# Variants of a minibinder against ribosome hibernation promoting factor

The target was ribosome hibernation promoting factor.

Target sequence: MQLNITGNNVEITEALREFVTAKFAKLEQYFDRINQVYVVLKVEKVTHTSDATLHVNGGEIHASAEGQDMYAAIDGLIDKLARQLTKHKDKLKQH

Starting binder sequence: PRYRYKFRVTYRRPGGEEEPYYFFPEIMTERQARRKLRRIERFFRRHARRFPGEDDGELRFEYERVDDQ

Co-folded model of the target and the binder:
Amino acid sequence: MQLNITGNNVEITEALREFVTAKFAKLEQYFDRINQVYVVLKVEKVTHTSDATLHVNGGEIHASAEGQDMYAAIDGLIDKLARQLTKHKDKLKQH
Amino acid sequence: PRYRYKFRVTYRRPGGEEEPYYFFPEIMTERQARRKLRRIERFFRRHARRFPGEDDGELRFEYERVDDQ
């Protein structure tokens, strides 16, 4: 899995990078064949937004989440991605 | 040789405002940096309209070697 993290109006500290990396590593434990991940983190005023695009076998998966802090936004993002990855995996089985 | 590279994506709009996106600096060869820049460019050109504040702005893609700390 290739993980690319970018930030707009937010400093990507080592701690934040490690947090994101650990969260996606856990997703990969359940869902193999995640090829590329682009995470976009943005702060506008007090709104923290996390956005992800995952290149997987059979397509792309997109999700975004907002929070009062970036860690909360990233946690919400991971929950949404887990649900979408489950749906994607189920579609491949129904072939 | 491997060096620390920083990647930057900038929006440029008719209003003159630029809104940079920075990636966390990473150690790699320059060949790897050029390859990563092309992947970043492809991603942004396909998906930039999903990001807050994107519209008709021109995208610019750069990498630079950064000094050791």

All structures and binding outcomes described here were computed predictions, and none was measured.

## Trial 1: F to Y at position 44, R to K at position 50

With Y44 and K50, the variant was expected to be a far weaker binder than the starting design, which remained the incumbent. On the binder's helix, R50 had formed a salt bridge with target D51 and a hydrogen bond to target T53, while F44 had grazed target T6. Lysine keeps the charge but lacks arginine's broad hydrogen-bonding head, which may have mattered. However, the variant could not be placed reliably, and either mutation could have been responsible.

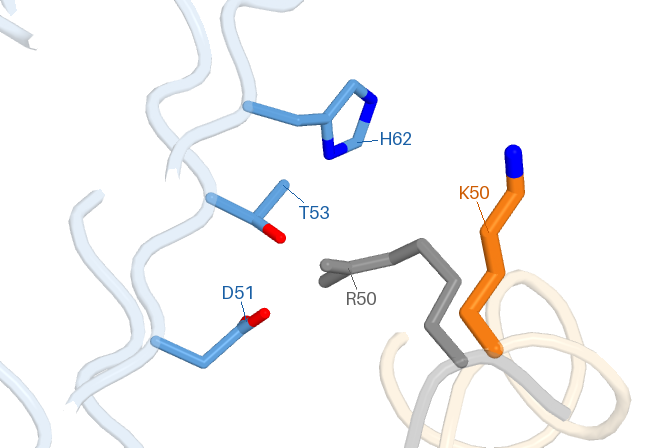
R to K at position 50, overlaid on the earlier design's pose, with the old side chain gray, the new one orange and target D51, T53 and H62 blue. Dashes in these pictures mark polar contacts in a single prediction; the text goes by what most predictions agree on, which may be fewer bonds.

## Trial 2: E to L at position 19, K to E at position 36

Introducing L19 and E36 was expected to give a much weaker binder. E19, on the binder's second strand, had rested against target N8, and the helix residue K36 had lightly touched target N4. One mutation removed a charge and the other reversed one, but without a dependable model of the complex, the cause stayed unclear.

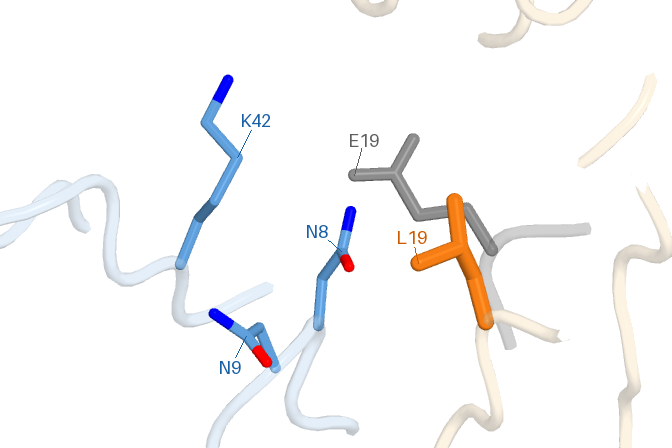
E to L at position 19, with target N8, N9 and K42.

## Trial 3: P to F at position 52

The F52 variant was expected to be a stronger binder and became the incumbent. P52, in the binder's helix, had only brushed target K42, and phenylalanine made no lasting contact. The gains lay elsewhere: binder Y21 met target K42, binder K36 hydrogen-bonded to target N4, and binder F51 reached target D51. Proline restricts the backbone, so replacing it may have let nearby residues settle differently.

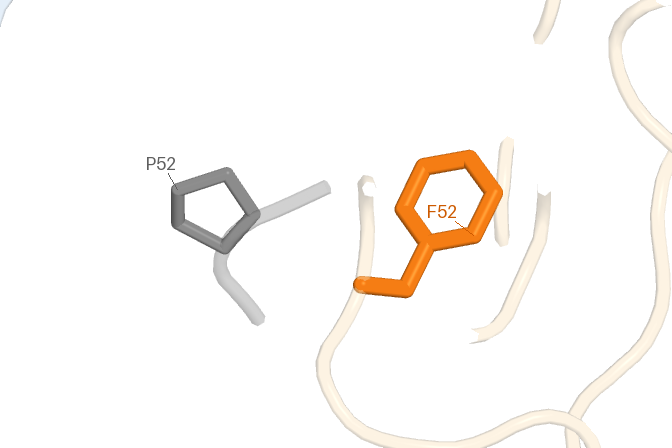
P to F at position 52, with the old binder overlaid on the new pose and no target residue near enough to draw.

## Trial 4: F to W at position 24, R to N at position 50

A far weaker binder was expected from W24 with N50. In a binder loop, tryptophan kept phenylalanine's contacts with target I12, E14 and R17 and added T13. Binder N50 still engaged target H62, as R50 did in the incumbent, but lost the salt bridge to D51 and the hydrogen bond to T53. Those losses plausibly outweighed new packing by binder F44 and H47 against target V40 and T53, respectively, although tryptophan may also have carried a cost.

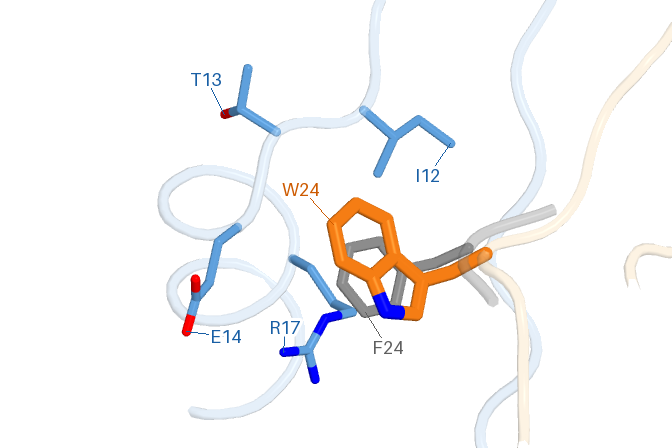
F to W at position 24, with target I12, T13, E14 and R17.

## Trial 5: Y to R at position 21, E to K at position 26

The design carrying R21 and K26 was expected to bind much more weakly, and no trustworthy bound arrangement emerged. Y21, on the binder's second strand, had lain against target N8, V40 and K42, whereas E26, on the third, had no persistent contact. Replacing an aromatic ring with a positive charge near target K42 seemed the likelier cause, though it was not tested alone.

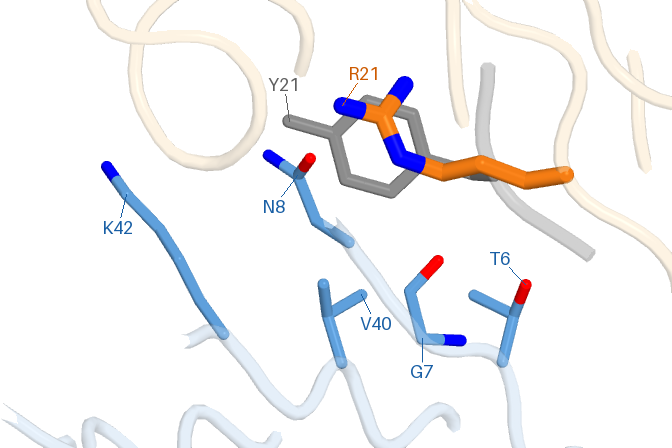
Y to R at position 21, with target T6, G7, N8, V40 and K42.

## Trial 6: R to I at position 39, H to Y at position 47

Together, I39 and Y47 were expected to make a weaker binder. Both helix positions had previously only skimmed the target. Now I39 packed against target Y38, while Y47 lay against target T53 and H62 and hydrogen-bonded to E60. Binder R50, however, lost its hydrogen bonds to target T53 and H62. The tyrosine may have competed for the same patch, making its contacts at a neighbour's expense.

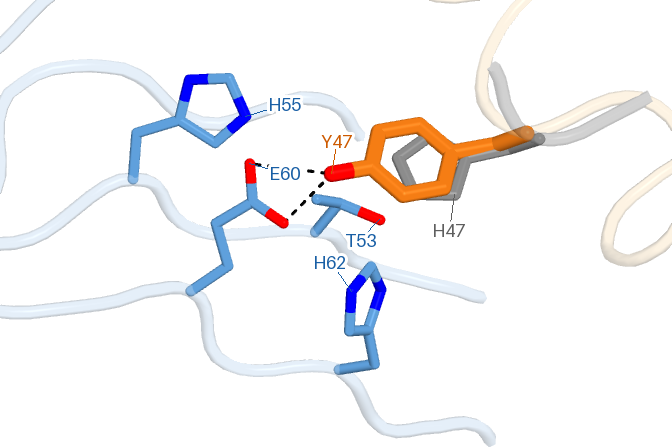
H to Y at position 47, with target T53, H55, E60 and H62.

## Trial 7: R to E at position 39, F to A at position 44

The expectation for E39 with A44 was a weaker binder. Despite its reversed charge, binder position 39 kept its faint contacts with target Q2, Q36 and Y38. Alanine gave up the light touch of F44 on target T6 and V40. Binder F23 gained packing against target N4, and binder F24 a backbone hydrogen bond with target I5, so the contacts did not readily explain the decline.

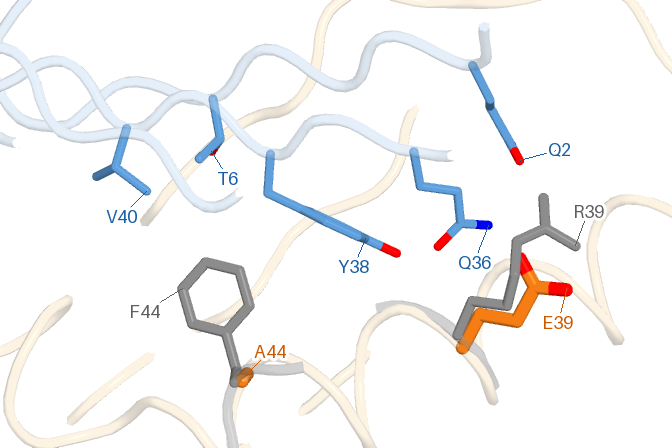
R to E at position 39 and F to A at position 44, with target Q2, T6, Q36, Y38 and V40.

## Trial 8: F to W at position 51

On its own, W51 was expected to produce a far weaker binder. F51, on the binder's helix, had packed against target V40 and D51. Tryptophan stayed on V40 and hydrogen-bonded to D51, and binder R39 gained a hydrogen bond to target Q2. Nothing in these contacts accounted for so large a drop, though the bigger ring may have fitted the space poorly.

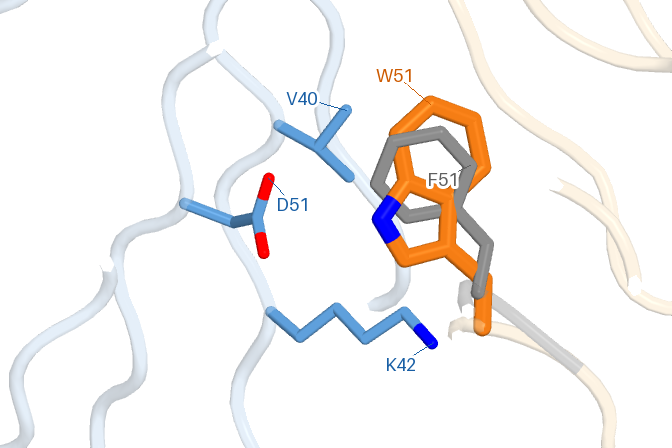
F to W at position 51, with target V40, K42 and D51.

## Trial 9: F to Q at position 24

The Q24 variant was expected to be a weaker binder. Phenylalanine had spanned target I12, E14 and R17, whereas glutamine touched only I12 and hydrogen-bonded to its backbone. The new bond apparently did not repay the lost packing, perhaps because polar groups must give up bonds to water before pairing with each other.

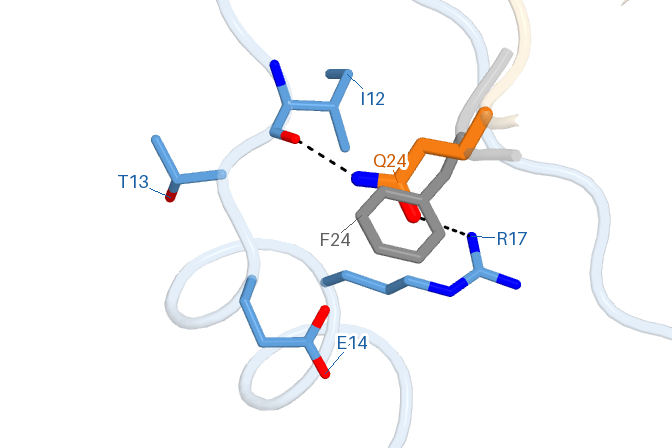
F to Q at position 24, with target I12, T13, E14 and R17.

## Trial 10: Y to H at position 21, F to N at position 43

Combining H21 with N43 was expected to yield a much weaker binder. Binder Y21 had covered target N8, V40 and K42, and F43 on the helix had packed against target Y38 and T53. The variant's placement was too uncertain to show new contacts. Both replacements were smaller and more polar, so either could have undermined the packing.

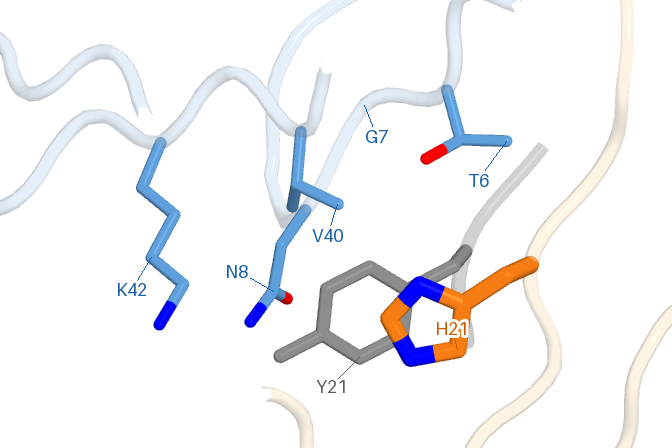
Y to H at position 21, with target T6, G7, N8, V40 and K42.

## Trial 11: F to T at position 23, F to S at position 24

With T23 and S24, the design was expected to be a stronger binder, and both mutations joined F52 in the incumbent. Threonine only grazed target I5 and T6, where F23 had packed, and serine kept just target I12. Binder Y21 shifted from target K42 to G7, and binder F44 settled onto target T6. Hydrogen bonds from the binder's Y22 backbone to target T6 and from binder K36 to target N4 disappeared.

These thinner contacts did not explain the gain. A less bulky loop may have seated the neighbouring strand and helix better, but neither mutation could be credited alone.

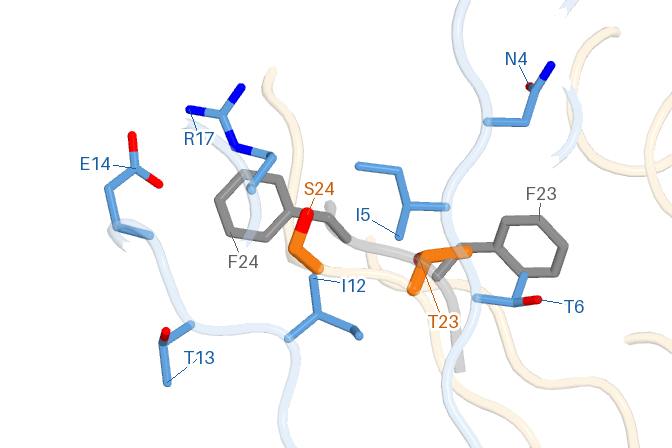
F to T at position 23 and F to S at position 24, with target N4, I5, T6, I12, T13, E14 and R17.

## Trial 12: T to V at position 23, S to W at position 24

A weaker binder was expected when the loop carried V23 and W24. Valine packed against target T6, while tryptophan extended beyond target I12 to T13, E14 and R17 and made a backbone hydrogen bond with I5. Meanwhile, binder Y21 moved from target G7 to T6, and binder E19 lost a salt bridge that it had made with target K42 in the incumbent. The extra loop contacts may have pulled the strand out of a better position.

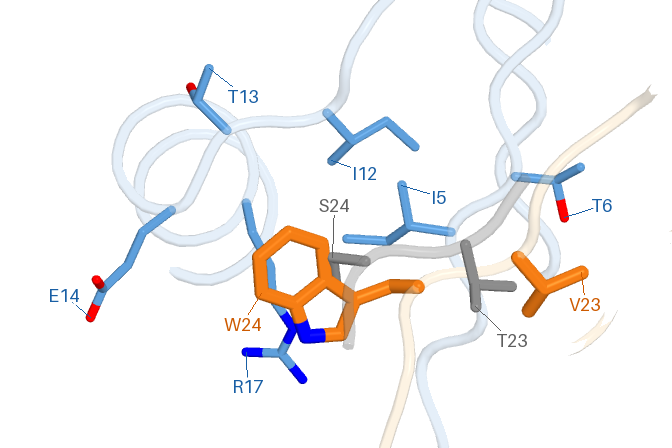
T to V at position 23 and S to W at position 24, with target I5, T6, I12, T13, E14 and R17.

## Trial 13: R to N at position 39, F to L at position 51

The pairing of N39 and L51 was expected to make a stronger binder, and both were carried forward in the new incumbent. Asparagine stayed peripheral, brushing target Q36 and Y38 but no longer Q2 or N4. Leucine kept the contact with target V40 and let go of D51. Binder R13 also came near target K42, a normally unfavorable meeting of like charges. Alongside trial 8, this suggested that a compact hydrophobic residue suited position 51, although N39 may have contributed.

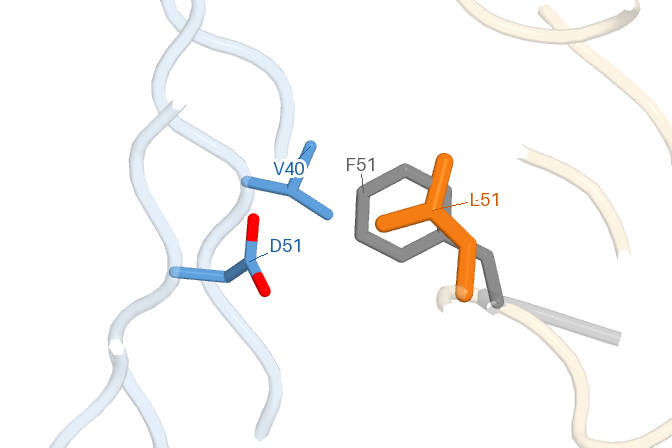
F to L at position 51, with target V40 and D51.

## Trial 14: T to W at position 23, F to I at position 43

The variant with W23 and I43 was expected to bind far more weakly. Tryptophan packed against target N4 and T6, while isoleucine kept target Y38 and T53 but lost V40, which F43 had reached in the incumbent. Binder Y22 traded its backbone pairing with target G7 for a hydrogen bond to T6. Binder E19 and Y21 gained packing, but S24 left target I12 and F44 left target T6. Either mutation could have driven this apparent shift in seating.

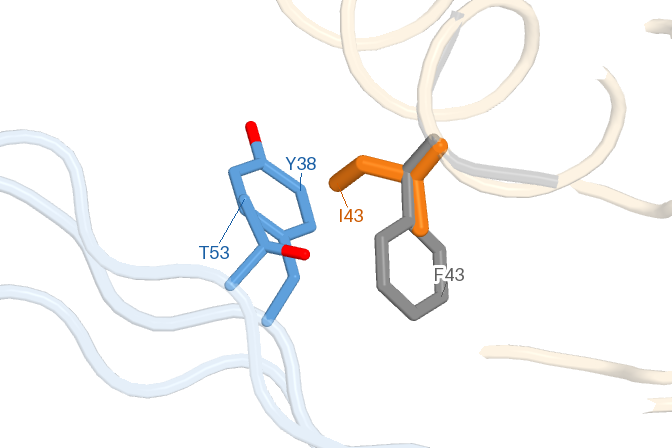
F to I at position 43, with target Y38 and T53 and the old binder overlaid on the new pose.

## Trial 15: Y to Q at position 21

The single mutation to Q21 was expected to give a much weaker binder. Tyrosine had covered target G7, N8 and V40, and glutamine retained only N8. Binder R13 moved away from target K42, but the salt bridge from binder E19 to K42 also went, as did the backbone hydrogen bond from binder P20 to target N8. A flat ring can lie close over glycine, and this one probably helped hold the surrounding strand in place.

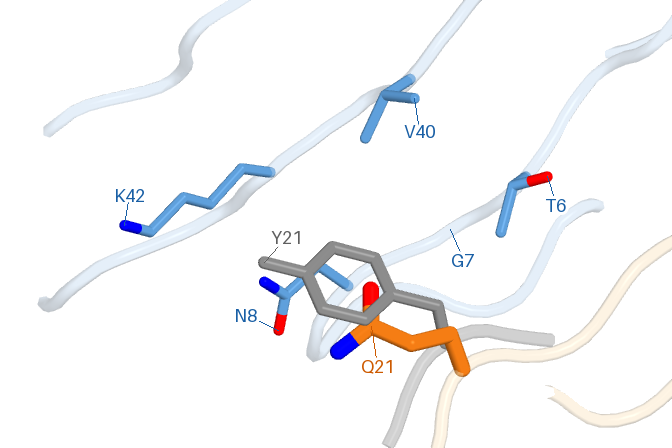
Y to Q at position 21, with target T6, G7, N8, V40 and K42.

## Trial 16: Y to D at position 21, T to Y at position 23

A far weaker binder was expected from D21 with Y23, and the complex could not be modelled with confidence. Short, charged aspartate was probably a poor substitute for a ring lying over target G7 and V40. Tyrosine at binder position 23, where threonine had skimmed target I5 and T6, did not rescue the design, and its own effect was unknown.

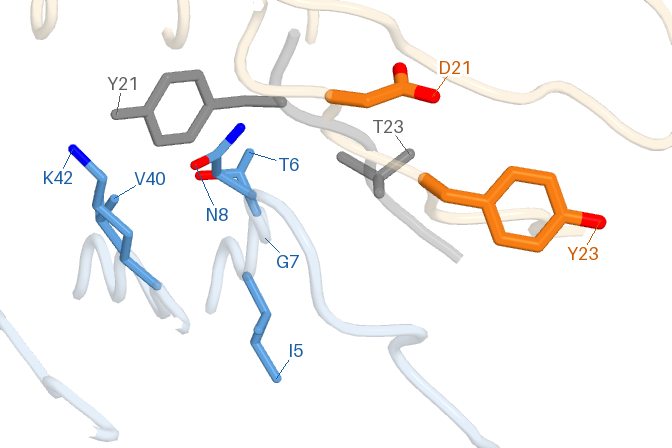
Y to D at position 21 and T to Y at position 23, overlaid on the earlier design's pose, with target I5, T6, G7, N8, V40 and K42.

## Trial 17: Y to D at position 21, R to Y at position 50

With D21 and Y50, the design was expected to be a much weaker binder, leaving the incumbent unchanged. No reliable placement was found. The mutations removed both the ring over target G7, N8 and V40 and the arginine that engaged target D51, T53 and H62, so both strand and helix may have lost their hold.

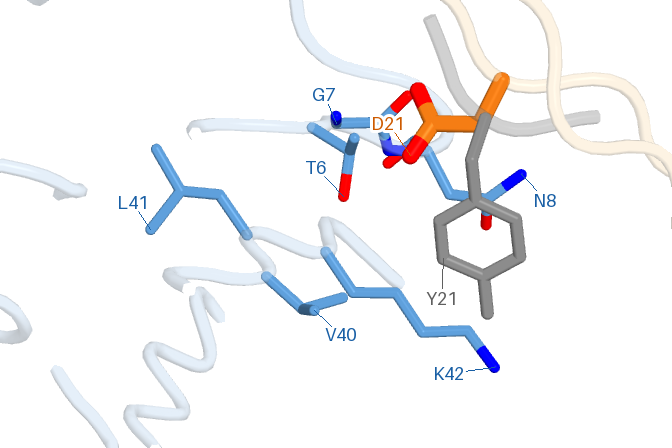
Y to D at position 21, overlaid on the earlier design's pose, with target T6, G7, N8, V40, L41 and K42.

## The best design and what the target wants

The best design came from trial 13 and differed from the start by T23, S24, N39, L51 and F52. It was expected to be a far stronger binder than the start, and its interface was modelled confidently.

Final binder sequence: PRYRYKFRVTYRRPGGEEEPYYTSPEIMTERQARRKLRNIERFFRRHARRLFGEDDGELRFEYERVDDQ

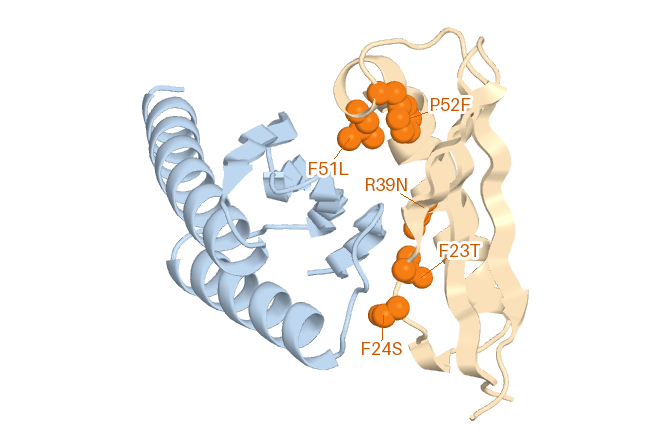
The whole final complex, with the target pale blue, the binder pale orange and side chains that differ from the start as orange spheres.

The predictions favored a binder strand lying along the target's strand, with backbone hydrogen bonds from binder P20 to target N8 and from binder Y22 to target G7, flanked by acidic binder E19 at target K42. The clearest side-chain preference was tyrosine at position 21, over target G7, N8 and V40.

On the binder's helix, they favored aromatic F43 against target Y38, V40 and T53, aromatic F44 against target T6, and a modestly sized hydrophobic residue at 51 against target V40. Arginines met the target's acidic residues, with binder R50 at D51 and binder R46 at E60. This evidence was less direct, since positions 43, 44 and 50 changed only in paired mutations and 46 was never varied.

The predictions also preferred phenylalanine to proline at binder position 52, and small polar residues at 23 and 24 together, although glutamine at 24 alone fared worse than phenylalanine. They argued against polar or charged replacements for Y21, tryptophan at 51, and added bulk that gained local contacts while disturbing the paired strand or the hydrogen bonds of binder R50.